User: A lone arginine is the only charged residue at this site on a jacalin-like lectin domain protein from Mycena albidolilacea.

The target sequence is: MTLHGGNGGEPFDDGTGGSVRPRLSAIIVRYGWRLDFIQCQYDDGTFTQGHGGEGGQEQVFQLLPDEHIVSISGRSADEVDGIQFTTNTGRQSPYFGGSGGNAFVDPAPQGMRLYSFRGRSAARVDALAPNWV

The starting minibinder, 78 residues long, is: MRELARAILGLFDVTTPEEMEQILRQLMRQYTLEQSEELYQAMIEEIEALAARGKMRPALAEALKKVAARAYEERLRQ

Backbone model:
Amino acid sequence: MTLHGGNGGEPFDDGTGGSVRPRLSAIIVRYGWRLDFIQCQYDDGTFTQGHGGEGGQEQVFQLLPDEHIVSISGRSADEVDGIQFTTNTGRQSPYFGGSGGNAFVDPAPQGMRLYSFRGRSAARVDALAPNWV
Amino acid sequence: MRELARAILGLFDVTTPEEMEQILRQLMRQYTLEQSEELYQAMIEEIEALAARGKMRPALAEALKKVAARAYEERLRQ
């Protein structure tokens, strides 16, 4: 599984949950010319640790009750330049970020969905990959 | 394959047709011929839908259909 981005920052891995997995209900991002911050929210009111910094503007991508994310796409190079999410119903988030780097599309394996992220971060998100479950 | 075509085409404002061709070639190399054909058909359908809804300029839609066709034709040769 490919880590999108570079080698800066410190590693993180939010994991795939335990035997009980709350449903992913939202993704919180901050972005400007690049992706500054990412964090997952679940329907039981819990959150992953936030990753990145306080730069950029905040936006929340809320999932509808029967939605789950089946692809992440974006652009990356030394850092994550931008990201976009696509759900099982074909609905898409706005594109969060800028036009630097190289394009990528990372689709979920059949029957799987996004649960959380792993990657590298410091003041921004240096690298990112999906944890599919 | 519709959701994947949408994911790829969701980047059309921040990618070139050449970059889209490379994404498609990379994915189709990993897929069977049947899966590649399904993706190709889904790409054509989604491009036509975006153009019909006024979300994509006709010239770009024609360029991206050619991109999808080239990627699929290359896959057929492998």

How do they meet?

Advisor: The structures and binding outcomes here are all computed predictions, not experimental measurements. The binder's first helix lies across the target's strands and loops, with Leu11 against target Ser73 and Tyr95. The lone arginine, target Arg75, forms a salt bridge with binder Glu19. Each candidate mutates the best binder so far, called the reference.

User: What happens with arginine 6 to lysine, alanine 7 to glutamate and isoleucine 23 to phenylalanine?

Advisor: The calculation strongly disfavors them, and no reliable pose emerges. Ala7 originally grazes target Ser71, Thr86 and their neighbors, so glutamate may not fit, though the other mutations could contribute.

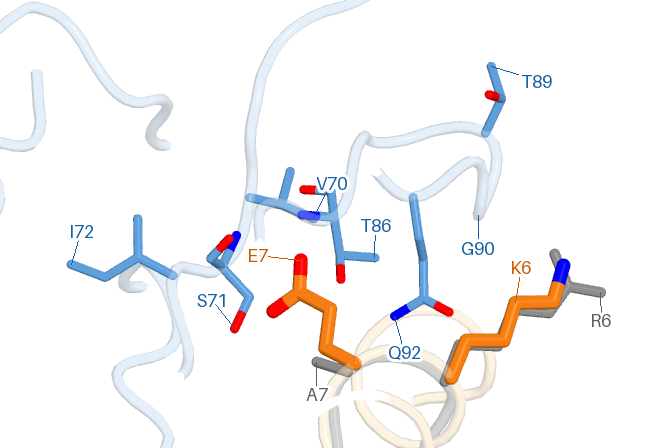
Alanine 7 to glutamate and arginine 6 to lysine, overlaid on the reference pose near target Ser71, Thr86 and Gln92, with old side chains gray, new ones orange and target residues blue. These views use one predicted model apiece and draw its polar contacts as dashes; the discussion ignores those that don't recur across predictions.

User: Glutamate 3 to leucine, with valine 14 to isoleucine?

Advisor: Predicted binding is stronger, making this the reference. Position 3 still rests on target Val70 and Asn88, and position 14 on Arg75 and Tyr95. Leucine plausibly suits nonpolar Val70 better than a carboxylate does, but neither mutation is isolated.

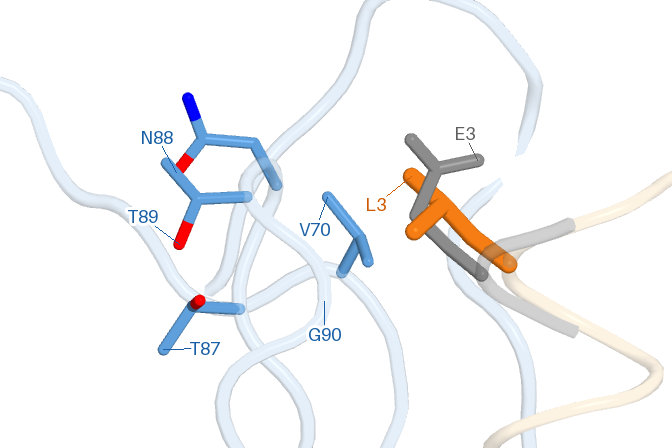
Glutamate 3 to leucine, beside target Val70 and Asn88.

User: Arginine 6 to lysine by itself?

Advisor: It is predicted to be neutral, so the reference stays. Arginine hydrogen-bonds to the backbone of target Gly90 and packs against Gly90 and Gln92. Lysine retains only a backbone hydrogen bond to Gln92, so those other contacts appear dispensable.

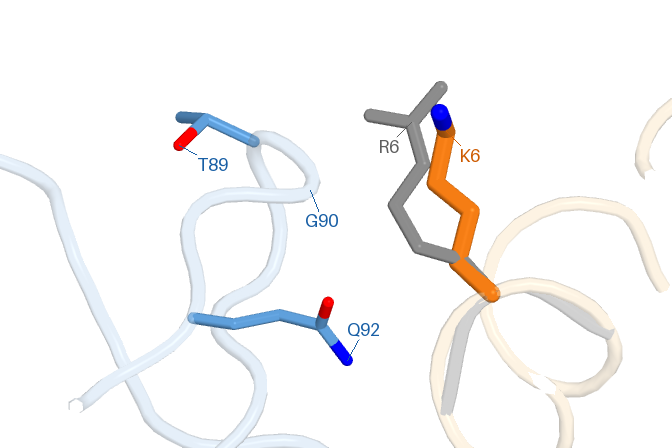
Arginine 6 to lysine, near target Gly90 and Gln92.

User: Alanine 7 to arginine, isoleucine 14 to leucine and glutamate 19 to tyrosine?

Advisor: This candidate comes out far behind in the prediction, with no dependable placement. Arginine may crowd position 7, and tyrosine cannot replace Glu19's salt bridge to target Arg75.

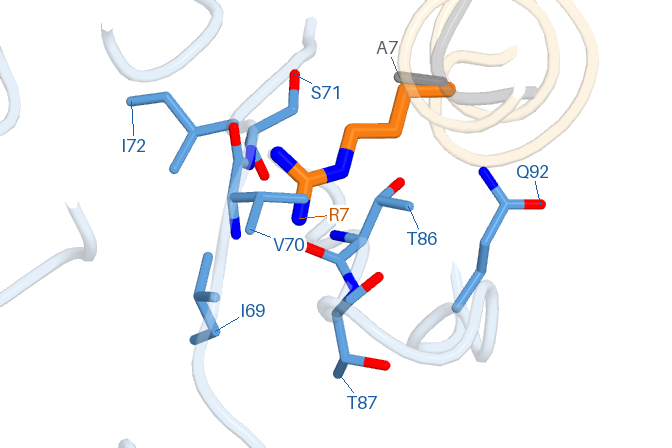
Alanine 7 to arginine, overlaid on the reference pose near target Ser71 and Thr86.

User: Arginine 6 to lysine, alanine 7 to arginine and glutamate 19 to aspartate?

Advisor: The predicted effect is strongly negative, and the pose is again uncertain. Lysine alone is tolerated and aspartate preserves the charge, so suspicion falls on bulk at position 7.

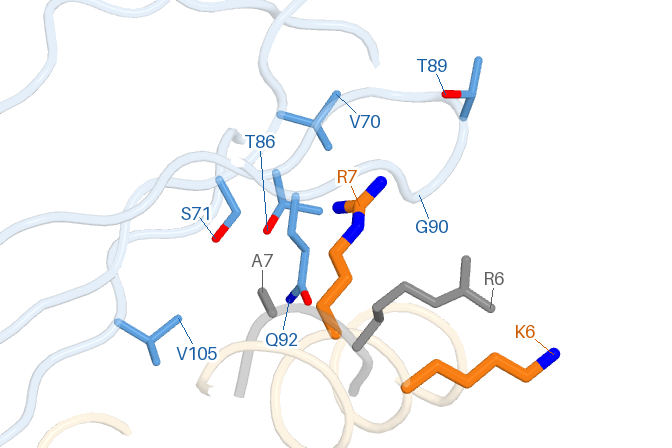
Alanine 7 to arginine and arginine 6 to lysine, near target Ser71, Thr86 and Gln92.

User: Arginine 6 to alanine?

Advisor: That is disfavored by the calculation. The backbone bond to target Gln92 survives and binder Ala7 gains contact with Thr86, but the arginine's side-chain contacts disappear. Since lysine also sheds them without penalty, length or positive charge may be what matters.

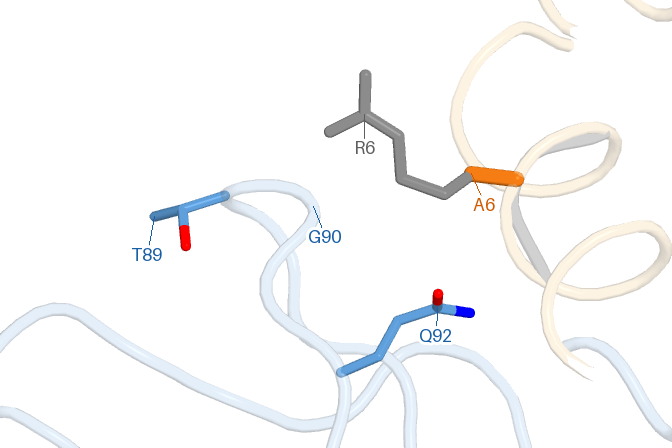
Arginine 6 to alanine, near target Gly90 and Gln92.

User: Arginine 6 to glutamate, glycine 10 to serine and leucine 11 to glutamine?

Advisor: Predicted binding is much weaker. Ser10 and Gln11 both hydrogen-bond to target Gln84, but position 11 leaves Ser73, Leu3 leaves Val70, and Glu6 keeps only the backbone bond to Gln92. The new polar bonds apparently cannot offset lost packing and a reversed charge.

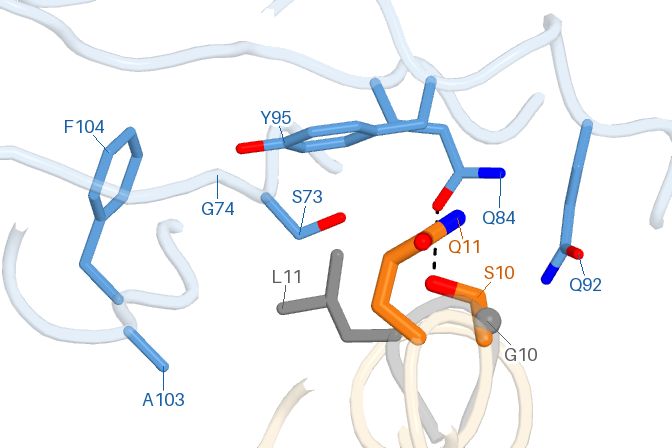
Leucine 11 to glutamine and glycine 10 to serine, near target Ser73, Gln84 and Tyr95.

User: Leucine 11 to lysine?

Advisor: This mutation alone is predicted to be highly deleterious. Lysine still touches target Tyr95 but loses Ser73, while binder Glu19 picks up Ala103. The spot probably needs a snug nonpolar side chain, and partly burying a charge is costly.

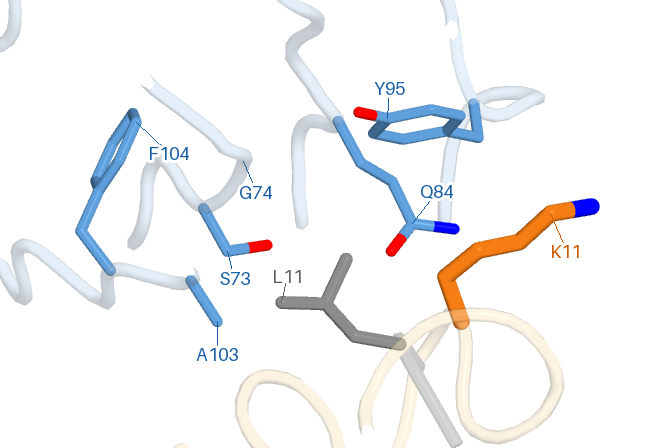
Leucine 11 to lysine, near target Ser73 and Tyr95.

User: Leucine 3 to phenylalanine, leucine 11 to phenylalanine and glutamate 19 to aspartate?

Advisor: The calculation heavily disfavors the combination. Phe11 adds target Gly74 and Ala103, Asp19 keeps the salt bridge, and Phe3 trades Val70 for Thr89 and Gly90. The broader contact doesn't explain the result; perhaps the rings are too bulky.

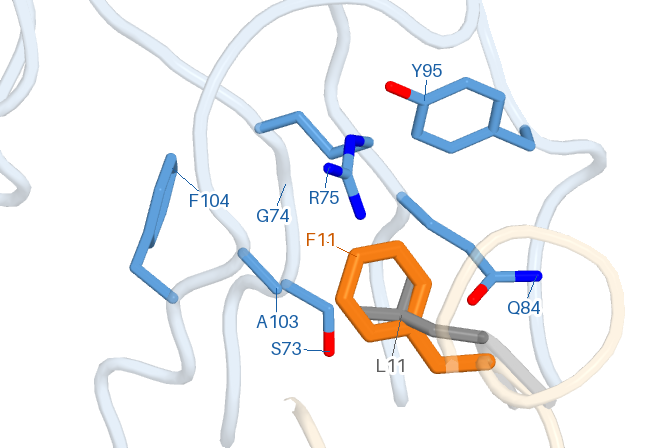
Leucine 11 to phenylalanine, among target Ser73, Gly74, Tyr95 and Ala103.

User: Leucine 3 to alanine, leucine 11 to valine and threonine 15 to valine?

Advisor: They fall far behind in the prediction and yield no trustworthy pose. Shortening both leucines may strip packing from target Val70, Ser73 and Tyr95. Thr15 only brushes the target to begin with.

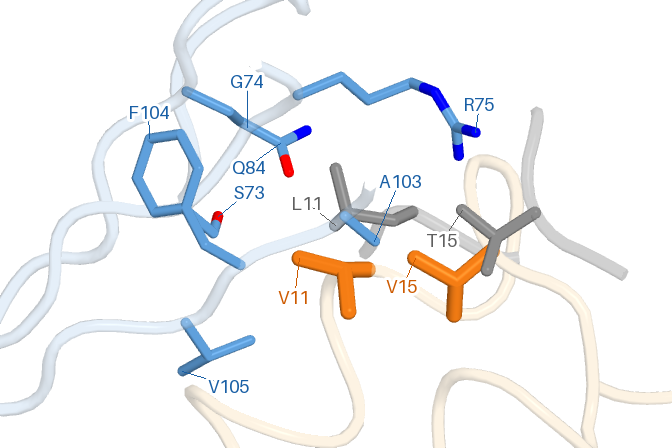
Leucine 11 to valine and threonine 15 to valine, near target Ser73, Arg75 and Ala103.

User: Leucine 4 to valine?

Advisor: The predicted effect is positive, and this becomes the reference. Both side chains pack against target Pro107, so the contacts offer no explanation, though the smaller one may fit more comfortably.

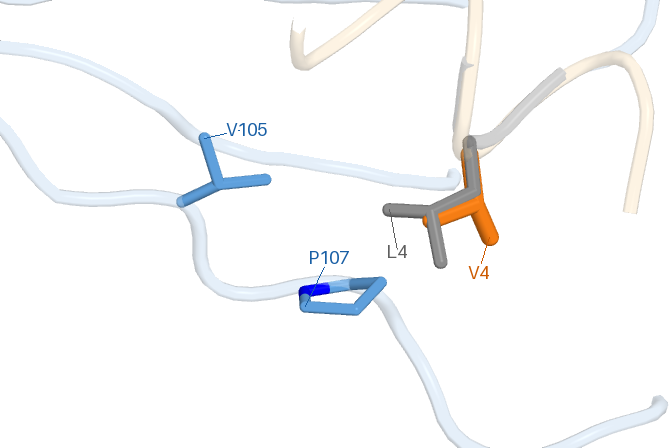
Leucine 4 to valine, beside target Val105 and Pro107.

User: Arginine 6 to lysine, with isoleucine 14 to valine?

Advisor: The prediction is essentially unchanged, as is the reference. Lys6 touches target Gly90 without hydrogen-bonding to it. Val14 stops packing against Arg75 but keeps its backbone bond there and its Tyr95 contact, while Leu11 loses a contact with Gly74.

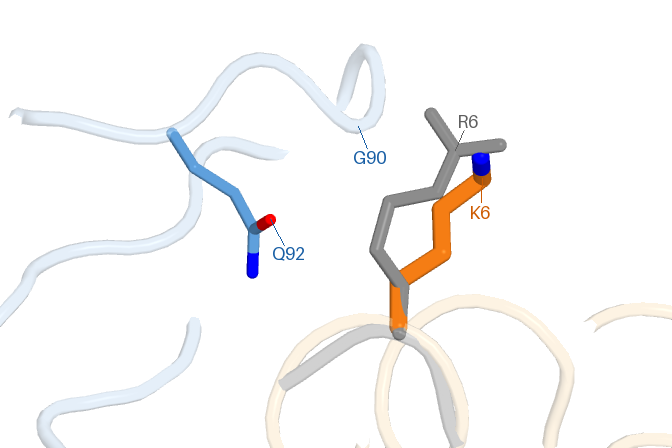
Arginine 6 to lysine, near target Gly90 and Gln92.

User: Arginine 6 to lysine, with glycine 10 to proline?

Advisor: Here predicted binding is far weaker. Pro10 presses on target Gln92, which glycine only skims, Lys6 loses its hold there, and Leu11 leaves Gly74 and Tyr95. Proline lacks the amide hydrogen a helix needs, so it likely distorts this stretch.

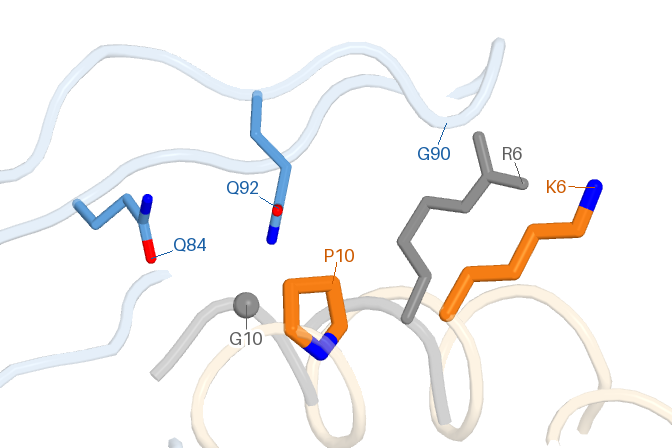
Arginine 6 to lysine and glycine 10 to proline, near target Gln84, Gly90 and Gln92.

User: Phenylalanine 12 to valine, isoleucine 14 to valine and glutamate 48 to aspartate?

Advisor: This candidate comes out ahead in the prediction and becomes the reference. Val14 keeps isoleucine's contacts with target Arg75 and Tyr95, while Leu11 loses Gly74. Positions 12 and 48 have no stable target contact before or after, so the gain may arise within the binder.

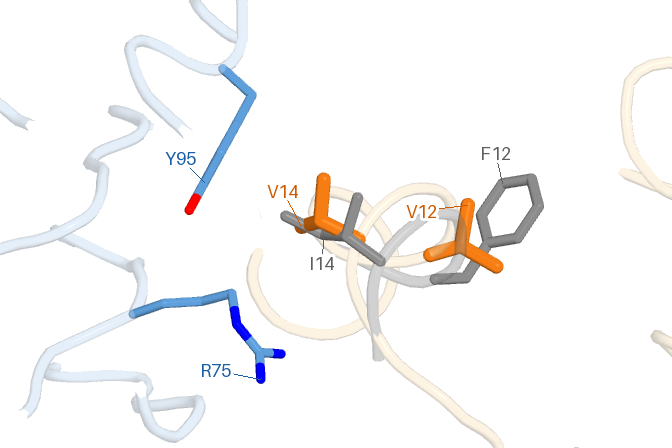
Isoleucine 14 to valine and phenylalanine 12 to valine, with target Arg75 and Tyr95.

User: Leucine 3 to phenylalanine, arginine 6 to lysine and threonine 15 to valine?

Advisor: The set is predicted to be deleterious. Phe3 keeps target Val70 and Asn88 and adds Thr89 and Gly90, Lys6 drops the Gly90 hydrogen bond, and position 15 remains peripheral. The ring may crowd that loop, but its effect isn't isolated.

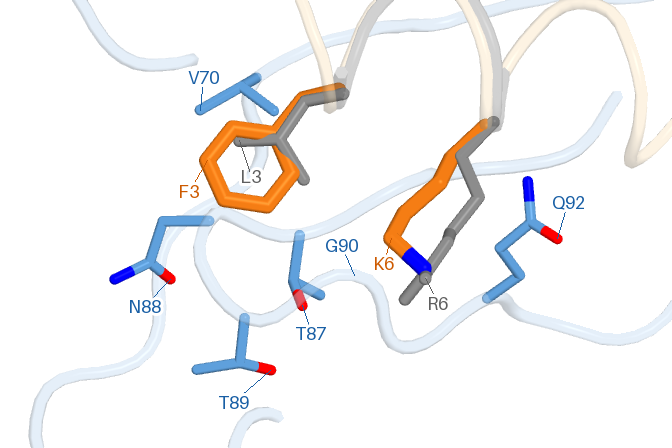
Leucine 3 to phenylalanine and arginine 6 to lysine, near target Val70, Asn88 and Gly90.

User: Leucine 27 to histidine?

Advisor: The predicted effect is neutral, leaving the reference in place. Histidine keeps leucine's contact with target Pro107 and adds a hydrogen bond to the Val105 backbone, which may merely repay the cost of removing water from a polar group.

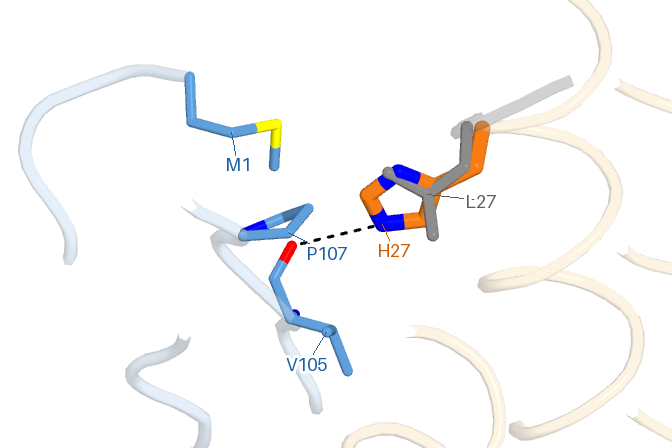
Leucine 27 to histidine, beside target Val105 and Pro107.

User: Which design is best overall?

Advisor: The one carrying glutamate 3 to leucine, leucine 4 to valine, phenylalanine 12 to valine and glutamate 48 to aspartate, with position 14 back at valine. It is far ahead of the start in the prediction, with a confidently modelled interface.

Its sequence is: MRLVARAILGLVDVTTPEEMEQILRQLMRQYTLEQSEELYQAMIEEIDALAARGKMRPALAEALKKVAARAYEERLRQ

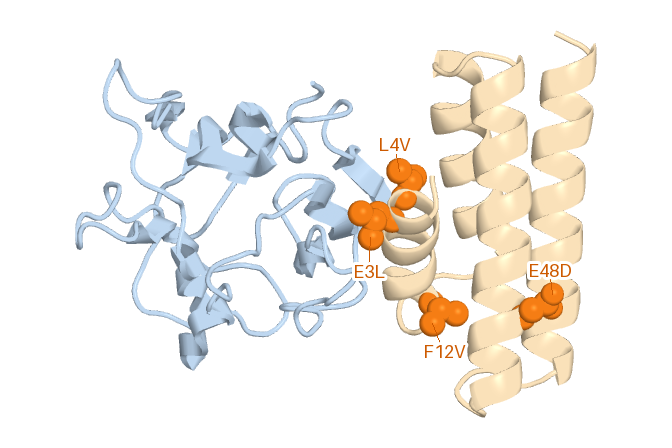
The final complex, with the target pale blue, the binder pale orange and side chains that differ from the start as orange spheres.

User: So what does this target want from a binder?

Advisor: The predictions favor well-fitted nonpolar side chains: Leu11 against target Ser73 and Tyr95, Leu3 against Val70, Val4 against Pro107, and valine or isoleucine at 14 against Arg75 and Tyr95. Binder Ile8 and Ile23 cover target Val105, and position 27 accepts leucine or histidine. Position 6 prefers arginine or lysine beside target Gly90 and Gln92. Glu19 pairs with Arg75, though it is never varied alone.

The calculations argue against lysine at 11 and alanine at 6. Less certainly, because the evidence comes from combinations, they discourage large charged residues at 7, proline at 10, phenylalanine at 3, and other replacements for Leu11. Extra contacts or hydrogen bonds do not by themselves strengthen predicted binding.